# Reading the interface between a minibinder and a DUF7344 protein

The starting design is an 88-residue helical minibinder that lays its first helix across a largely helical surface of its target, a DUF7344 domain-containing protein from Halosimplex.

Target sequence: MNNDRRGRASRLFGALADPDRRVVLYYLRERESASLETLADLVTGWTEAGPGPDRPVTHDDVRVGLHHVHLPTLDAAGLVDYDPDEGRVTFDGLSSAGETVVDAALAADTTDAAVDLERLLAATGDAGADDGG

Starting design: MSKKEFKKKFEIAATLDIQLIMFVSHYGRNPTKERVRQVRWAGWLLEKLADELIADPNFKKQSQVQQDLLLYIQKMVRKTRREFAKIP

Predicted structure:
Amino acid sequence: MNNDRRGRASRLFGALADPDRRVVLYYLRERESASLETLADLVTGWTEAGPGPDRPVTHDDVRVGLHHVHLPTLDAAGLVDYDPDEGRVTFDGLSSAGETVVDAALAADTTDAAVDLERLLAATGDAGADDGG
Amino acid sequence: MSKKEFKKKFEIAATLDIQLIMFVSHYGRNPTKERVRQVRWAGWLLEKLADELIADPNFKKQSQVQQDLLLYIQKMVRKTRREFAKIP
């Protein structure tokens, strides 16, 4: 079955619509592969520490969303190879046009998603960050 | 450190790892002095934090996946810092 070029482009933009999917893709492009559990730890940390969500998410919520929604979406777009039986995800590559689009998304996310990490670490290292833990 | 403090710092380390990856990728697409500074700053901070977490008694109490992730983070940030130390 030949895939429609319009369908591939639509799946790429759909894959990039979700901020957690974008972070996963940036990570895998750089690191090549990861287990589902590793990605769940990374995304959980990113969500908890970032300017992000209105409420805390659990590691289990993140893992469930990765397994059922985000990794299958990235796989269907041809961006990753997700093996749910082994719980392993591998970067599958980008076309030249895909690289351009992903780089633009990364540039926007880098500007918008900046975290005041010095302030966060000062808060953890200061006894006044509060109750010893 | 306490288990609660360890968990909080682990989450910060995961955030820093992602942020460092984004800074490295951003630098590679358009190298500037500001982007080198971002990588160097994030790398220094992440290495300090990873070293602290791995040395802490709570490290061995984490899941094998989390232990492996912290060790991998430490390895990769050290590699990145060596690479970026060479830039004028």
């Amino acid at each position: 079955m030949n895939n429609d070029r319009r369908g591939r482009a639509s799946r790429l933009f759909g894959a990039l619509a979700d901020p957690d999917r974008r972070v996963v893709l940036y990570y895998l492009r750089e690191r090549e592969s990861a287990s589902l559990e590793t990605l769940a730890d990374l995304v959980t940390g990113w969500t908890e520490a970032g300017p992000g969500p209105d409420r805390p998410v659990t590691h289990d919520d993140v893992r469930v969303g990765l397994h059922h929604v985000h990794l299958p979406t990235l796989d269907a777009a041809g961006l990753v190879d997700y093996d749910p039986d082994e719980g392993r995800v591998t970067f599958d590559g980008l076309s030249s046009a895909g690289e351009t689009v992903v780089d633009a998304a990364l540039a926007a996310d880098t500007t918008d998603a900046a975290v005041d990490l010095e302030r966060l670490l000062a808060a953890t290292g200061d006894a006044g960050a509060d109750d010893g833990g | 450190m306490s288990k609660k403090e360890f968990k909080k710092k682990f989450e910060i380390a995961a955030t820093l790892d992602i942020q460092l990856i984004m800074f490295v990728s951003h630098y590679g697409r358009n190298p500037t002095k500001e982007r080198v500074r971002q990588v160097r700053w994030a790398g220094w901070l992440l290495e300090k934090l990873a070293d602290e977490l791995i040395a802490d008694p709570n490290f061995k109490k984490q899941s094998q996946v989390q232990q492996d992730l912290l060790l991998y983070i430490q390895k990769m940030v050290r590699k990145t810092r060596r690479e970026f130390a060479k830039i004028p």

Every structure here is computed, and every statement about binding is inferred from those models rather than measured.

In the middle of binder helix 1, I18 and M22 meet a hydrophobic patch formed by target V23, Y26, L42 and W46. Near the ends of that helix, binder K9 touches target T124, and binder R29 forms a salt bridge with target D103. Helix 2 flanks the interface at target L117 and L121, while helix 4 lies against target R31, T38, D41 and L42.

Each mutant is built on the running best, initially the starting design, and its mutations are carried forward only if it improves on that design.

## Helix 1 and the flanking contacts

Once L16M+I21L+R29D is introduced, the predicted interaction with the target weakens sharply. Binder L16 rests against target L117, whereas methionine only grazes target L120 and L121. Leucine at 21 keeps the neighbours that isoleucine has. Aspartate at 29 loses the salt bridge to target D103, as expected when an acid replaces a base. That charge reversal is a plausible cause, although the mutations are not tested separately.

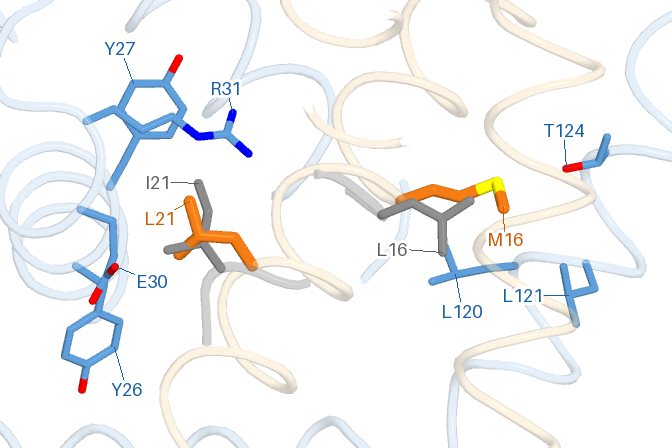
Binder I21L and L16M near target Y27, E30, R31, L120 and L121, with old side chains in gray, new ones in orange and target residues in blue. Here and below, any dashes link polar atoms that lie close in one sampled model; the text goes by what most predictions agree on, which may be fewer bonds.

The interaction made by the M22T mutant is predicted to lose much of its strength against the running best. Binder M22 reaches among target Y26, W46, D109 and T110; with threonine there, the binder cannot be placed reliably. A short, polar, beta-branched side chain probably cannot fill a space suited to long, flexible methionine.

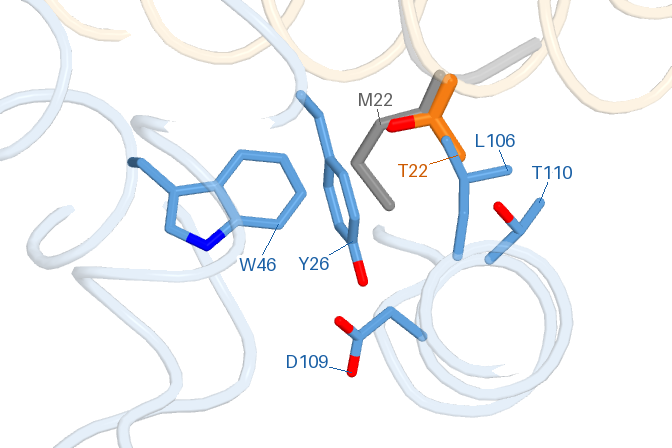
Binder M22T, laid onto the earlier design's pose, among target Y26, W46, L106, D109 and T110.

Carrying Y72W, the binder is expected to attach far less firmly. Both rings lie against target R31 from helix 4, but in the mutant, binder E11 loses touch with target G45 and E48. The larger indole may disturb how the helices sit, though the local contacts do not explain so large a drop.

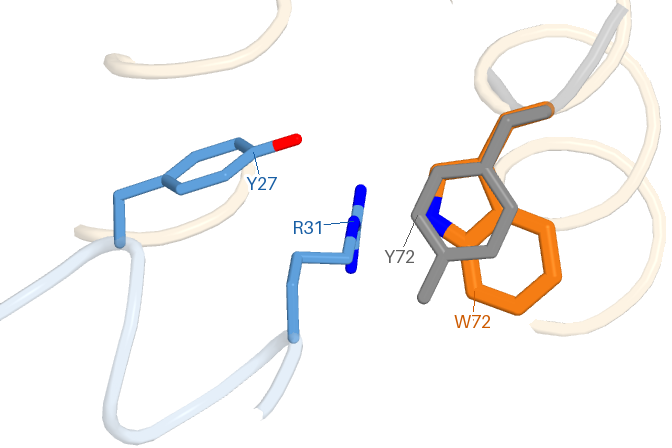
Binder Y72W beside target Y27 and R31.

With K9L in place, the binder underperforms the running best in the prediction. Leucine preserves the contact with target T124 near the start of helix 1, while binder S25 loses its contact with target L106. Lysine's charge or reach may matter at this edge, but the contacts give no clear reason.

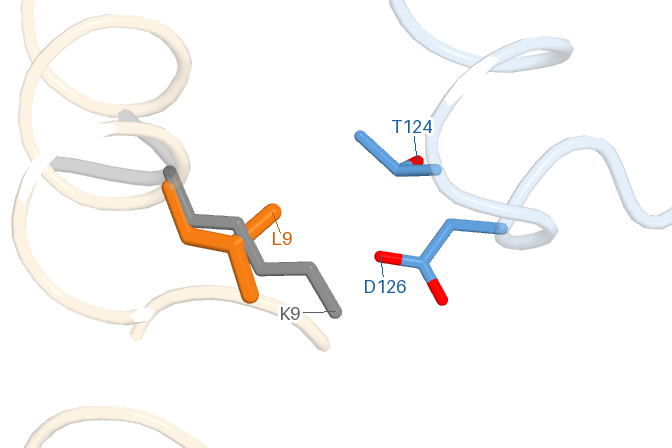
Binder K9L near target T124 and D126.

## The middle and far end of helix 1, with helix 4

In the I18W+R29Q mutant, the binder's modelled hold on the target is much weaker. No dependable binding arrangement emerges. Binder I18 ordinarily fits among target V23, L42 and W46, where tryptophan may be too bulky, and neutral glutamine at 29 cannot form a salt bridge with target D103. Either change could contribute.

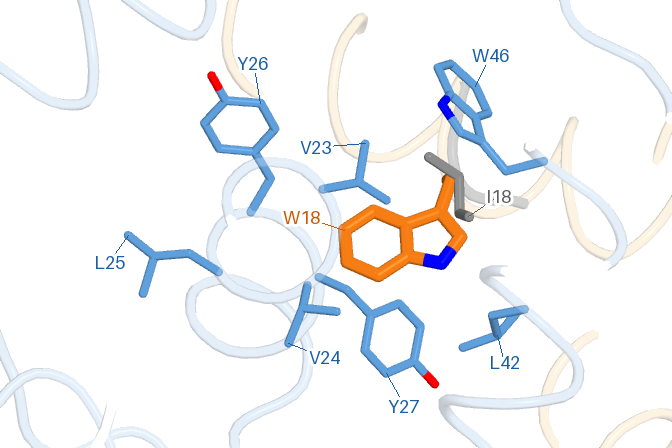
Binder I18W, overlaid on the earlier design's pose, near target V23, Y26, Y27, L42 and W46.

Once R29K+L69Q is introduced, the computed interaction weakens greatly. Lysine retains the salt bridge to target D103. On helix 4, binder L69 touches target T38 and L42, but glutamine keeps only T38. Placing a polar amide beside a hydrophobic surface looks like the costlier change, although the pairing leaves that unproven.

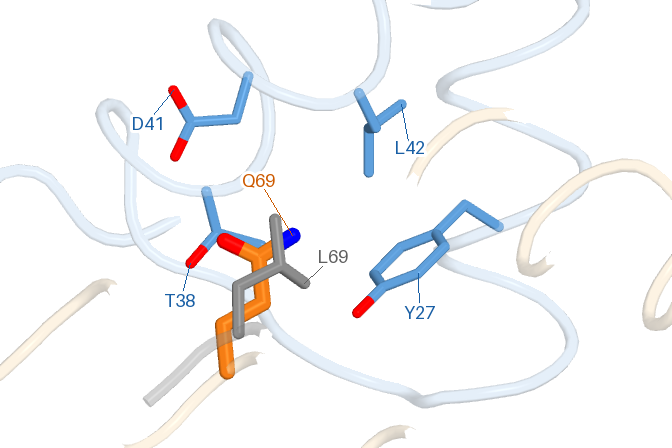
Binder L69Q with target Y27, T38, D41 and L42.

The interaction made by the K9H+S25L mutant falls far below the running best in predicted strength. Its position on the target is uncertain, so only the old contacts can be read. Binder S25 hydrogen-bonds to target R29 and sits against target L106; leucine removes the hydroxyl and adds bulk. Histidine, meanwhile, shortens and largely neutralizes the side chain facing target T124.

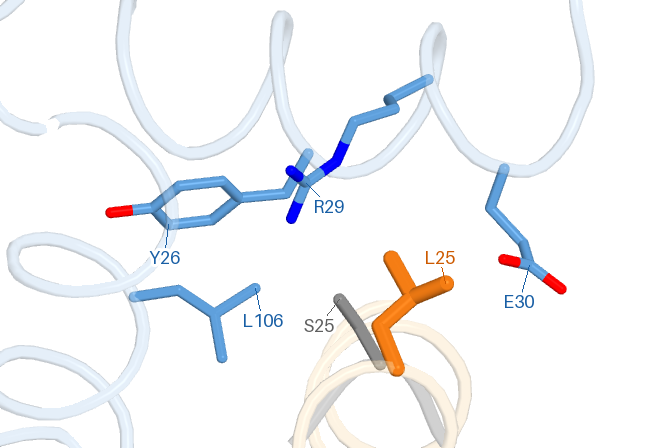
Binder S25L, laid onto the earlier design's pose, beside target Y26, R29, E30 and L106.

Carrying M22H+Y72N, the binder is predicted to attach much less firmly. The model yields no trustworthy complex. Histidine puts a rigid, polar ring where methionine meets target Y26 and W46, and asparagine removes the aromatic face that lies against target R31. Both plausibly spoil the packing.

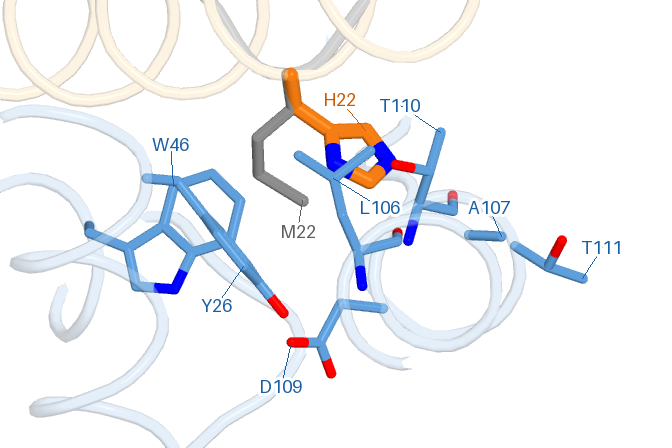
Binder M22H, overlaid on the earlier design's pose, among target Y26, W46, L106, D109 and T110.

With I21F in place, the binder is computed to underperform the running best by a wide margin. Isoleucine contacts target Y27, E30 and R31, whereas phenylalanine trades R31 for target Y26. The whole binder shifts, and its K9, F10 and E11 lose contacts with target T124, D41 and G45, respectively. The ring seems to be accommodated at the expense of the early part of the helix.

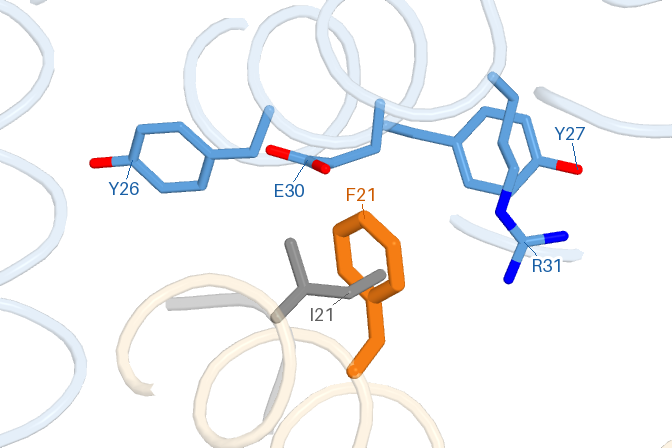
Binder I21F against target Y26, Y27, E30 and R31.

## From the near end of helix 1 to the central patch

In the K9T mutant, the binder's predicted hold is far weaker. Threonine makes no lasting contact with target T124, and binder E11 loses target E48. New contacts from binder Q19 and M22 evidently do not compensate. Taken with K9L, this suggests that a long, charged side chain suits position 9.

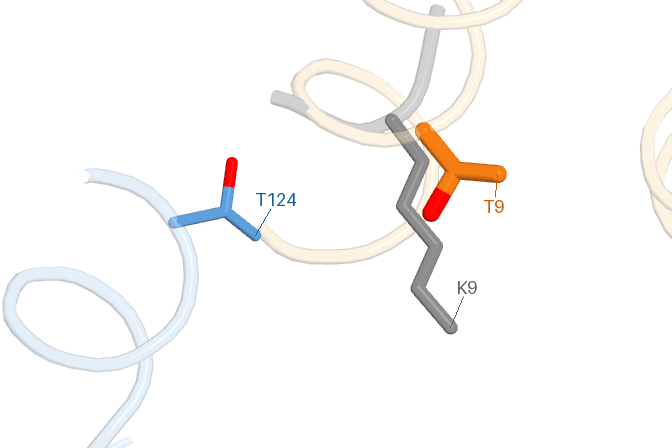
Binder K9T beside target T124.

Once I12G+A14I+V24E is introduced, the modelled interaction weakens severely. The binder has no well-defined placement. Glycine removes the side chain touching target T124 and tends to destabilize helices. Isoleucine may crowd the spot where binder A14 meets target L42, and glutamate at 24 brings negative charge toward target E30, which valine only brushes. These effects cannot be separated.

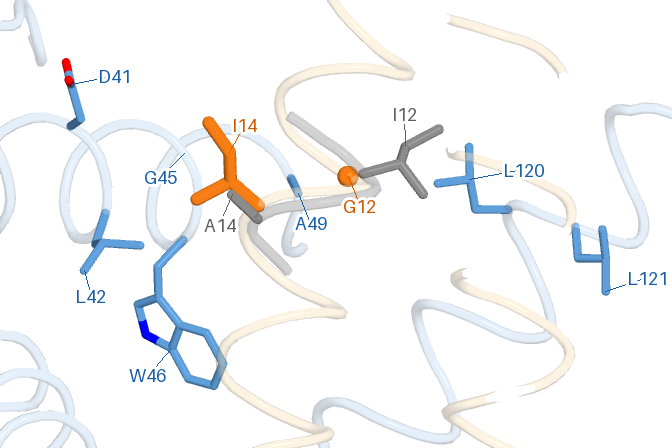
Binder A14I and I12G near target D41, L42, W46, L120 and L121.

The interaction made by the L69Y mutant is expected to lose a great deal of strength against the running best. Tyrosine still touches target T38 and L42, yet binder E11 parts from target G45 and E48, as it does in the mutant containing L69Q. Leucine's size and nonpolar shape may seat helix 4 better than either replacement.

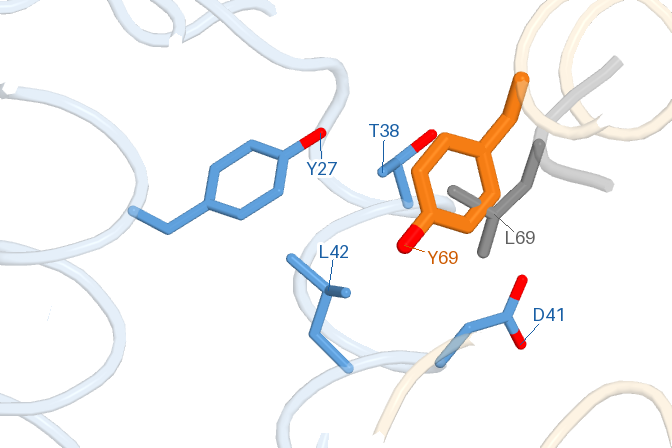
Binder L69Y with target Y27, T38, D41 and L42.

Carrying K9Y+F10N+Y72D, the binder is predicted to attach far less firmly. The original side chains touch target T124, D41 and R31, respectively, but the mutant's model is too uncertain to show new contacts. Although aspartate might in principle pair with target R31, the combination also removes two contacting rings and the lysine, any of which could matter.

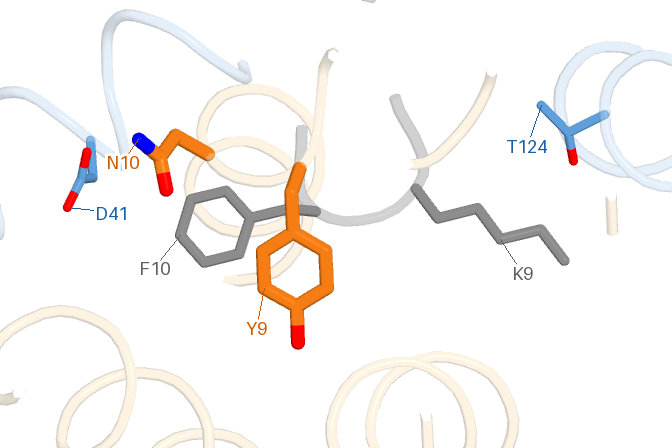
Binder K9Y and F10N, laid onto the earlier design's pose, with target D41 and T124.

With M22F in place, the binder falls well short of the running best in predicted binding. Again it finds no reliable seat. Phenylalanine is hydrophobic, so the space beside target Y26 and W46 appears to need methionine's slender, flexible shape as well as its nonpolar character. The starting design remains the running best.

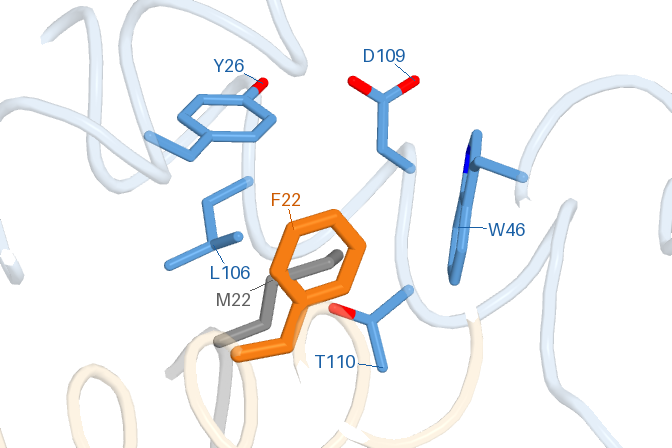
Binder M22F among target Y26, W46, L106, D109 and T110.

## Helix 2 and the rim of helix 1

In the R40E+W41Q mutant, the binder's predicted hold on the target is stronger. Position 40 on helix 2 makes no consistent target contact as either residue. Binder W41 touches target L117 and E118 and hydrogen-bonds to the latter; glutamine keeps only L117, while binder I12 gains target A123. Reduced bulk may let the helices settle, or the charge change may help indirectly, but the contacts do not decide it. Both mutations are carried forward.

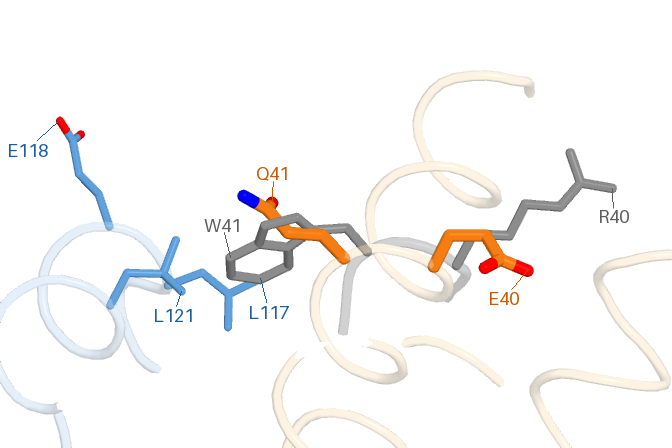
Binder W41Q and R40E near target L117, E118 and L121.

Once E11Y+W44K+L45K is added, the computed interaction strengthens. Binder E11 touches target G45 and sits close to the like charge of target E48. Tyrosine removes that repulsion, lies along target D41, T44 and G45, and hydrogen-bonds to D41. On helix 2, position 44 has no persistent target contact before or after, and lysine at 45 keeps leucine's contact with target L121. E11Y offers the clearest chemical explanation, but it is not isolated. All three mutations join the running best.

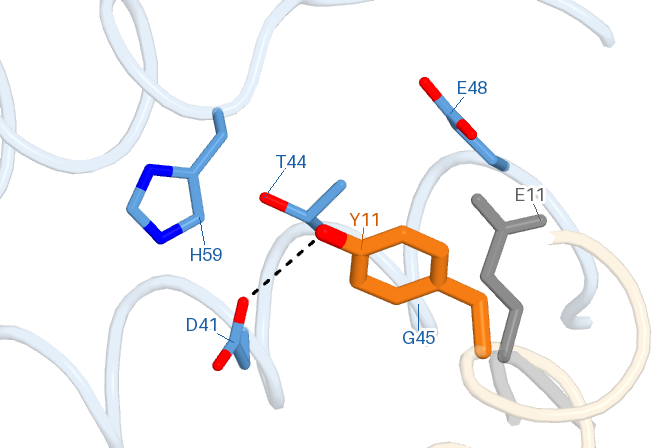
Binder E11Y with target D41, T44, G45, E48 and H59.

## Helix 1 beside target W46 and T110

The interaction made by the T15R mutant gains predicted strength over the running best. Threonine touches target W46 and L120 and hydrogen-bonds to the backbone of target G45 and W46. Arginine keeps all but the G45 bond, extends to target A49 and G50, and forms a salt bridge with target D116. Binder Q19 also gains a hydrogen bond to that aspartate. The added reach and charge pairing apparently outweigh the nearby positive charge of target R119 and the loss of binder Y11's hydrogen bond. T15R is kept.

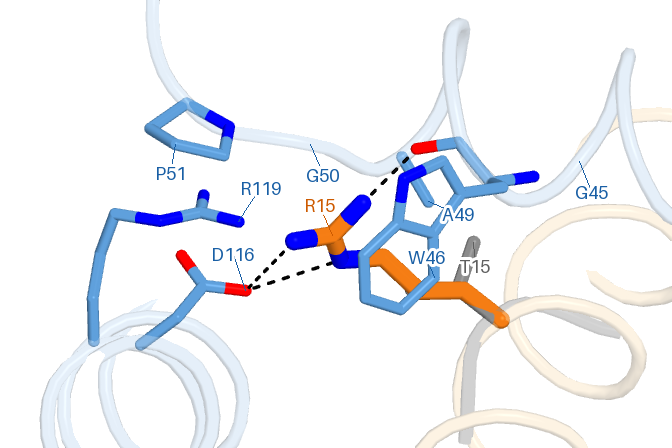
Binder T15R among target W46, A49, G50, D116 and R119.

Carrying H26Q, the binder is expected to attach about as firmly as the running best. Glutamine keeps histidine's contacts with target A107 and T110 but loses target L106. Binder Y27 also loses target T110, while binder R29 gains a salt bridge to target E99. The gains and losses may roughly cancel, and H26 stays.

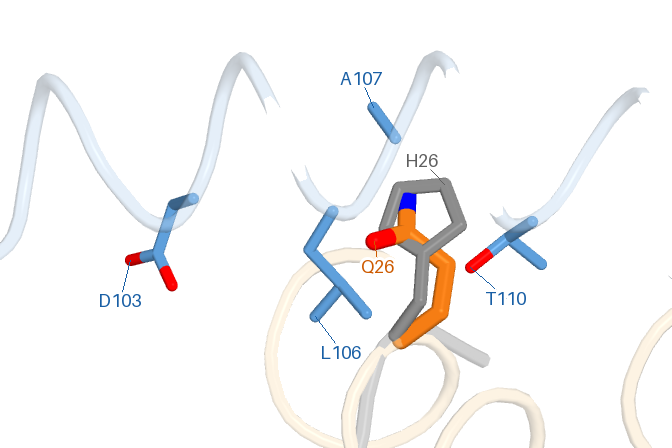
Binder H26Q beside target D103, L106, A107 and T110.

## The whole interface

The best design overall carries E11Y+T15R+R40E+W41Q+W44K+L45K. It is predicted to bind far better than the starting design, and its interface is modelled with confidence.

Final design: MSKKEFKKKFYIAARLDIQLIMFVSHYGRNPTKERVRQVEQAGKKLEKLADELIADPNFKKQSQVQQDLLLYIQKMVRKTRREFAKIP

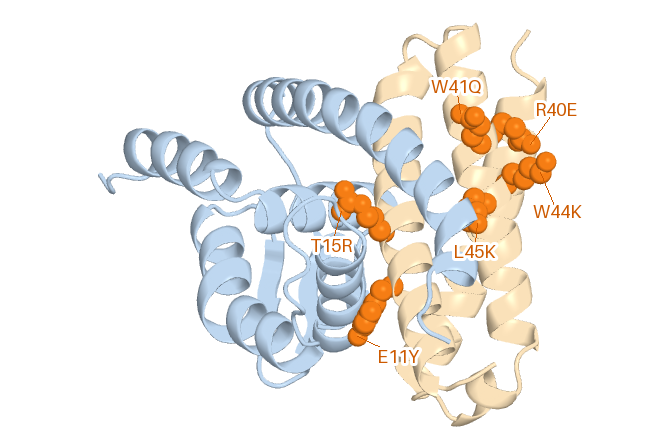
The final complex, with the target in pale blue, the binder in pale orange and side chains that differ from the start as orange spheres.

The predictions favor a closely fitted, nonpolar centre on binder helix 1: I18 against target V23, L42 and W46, I21 against target Y27, E30 and R31, and flexible M22 beside target Y26 and W46. On helix 4, they favor leucine at 69 against target T38 and L42, and tyrosine at 72 against target R31.

Around that centre, they favor long side chains that suit the target's acidic surface. Arginine at 15, reaching target D116, is the one gain traced to a single mutation. A positive residue at 29 pairs with target D103, and lysine is preferred at 9. Tyrosine at 11, glutamine at 41 and lysine at 45 are supported only as parts of combinations, while position 26 accepts histidine or glutamine.

The predictions argue against bulkier aromatic replacements at binder positions 21, 22, 69 and 72, and against a short polar residue at 9 or 22. Less directly, they disfavor extra bulk at 14, 18 and 25, and acidic side chains facing target E48 or D103.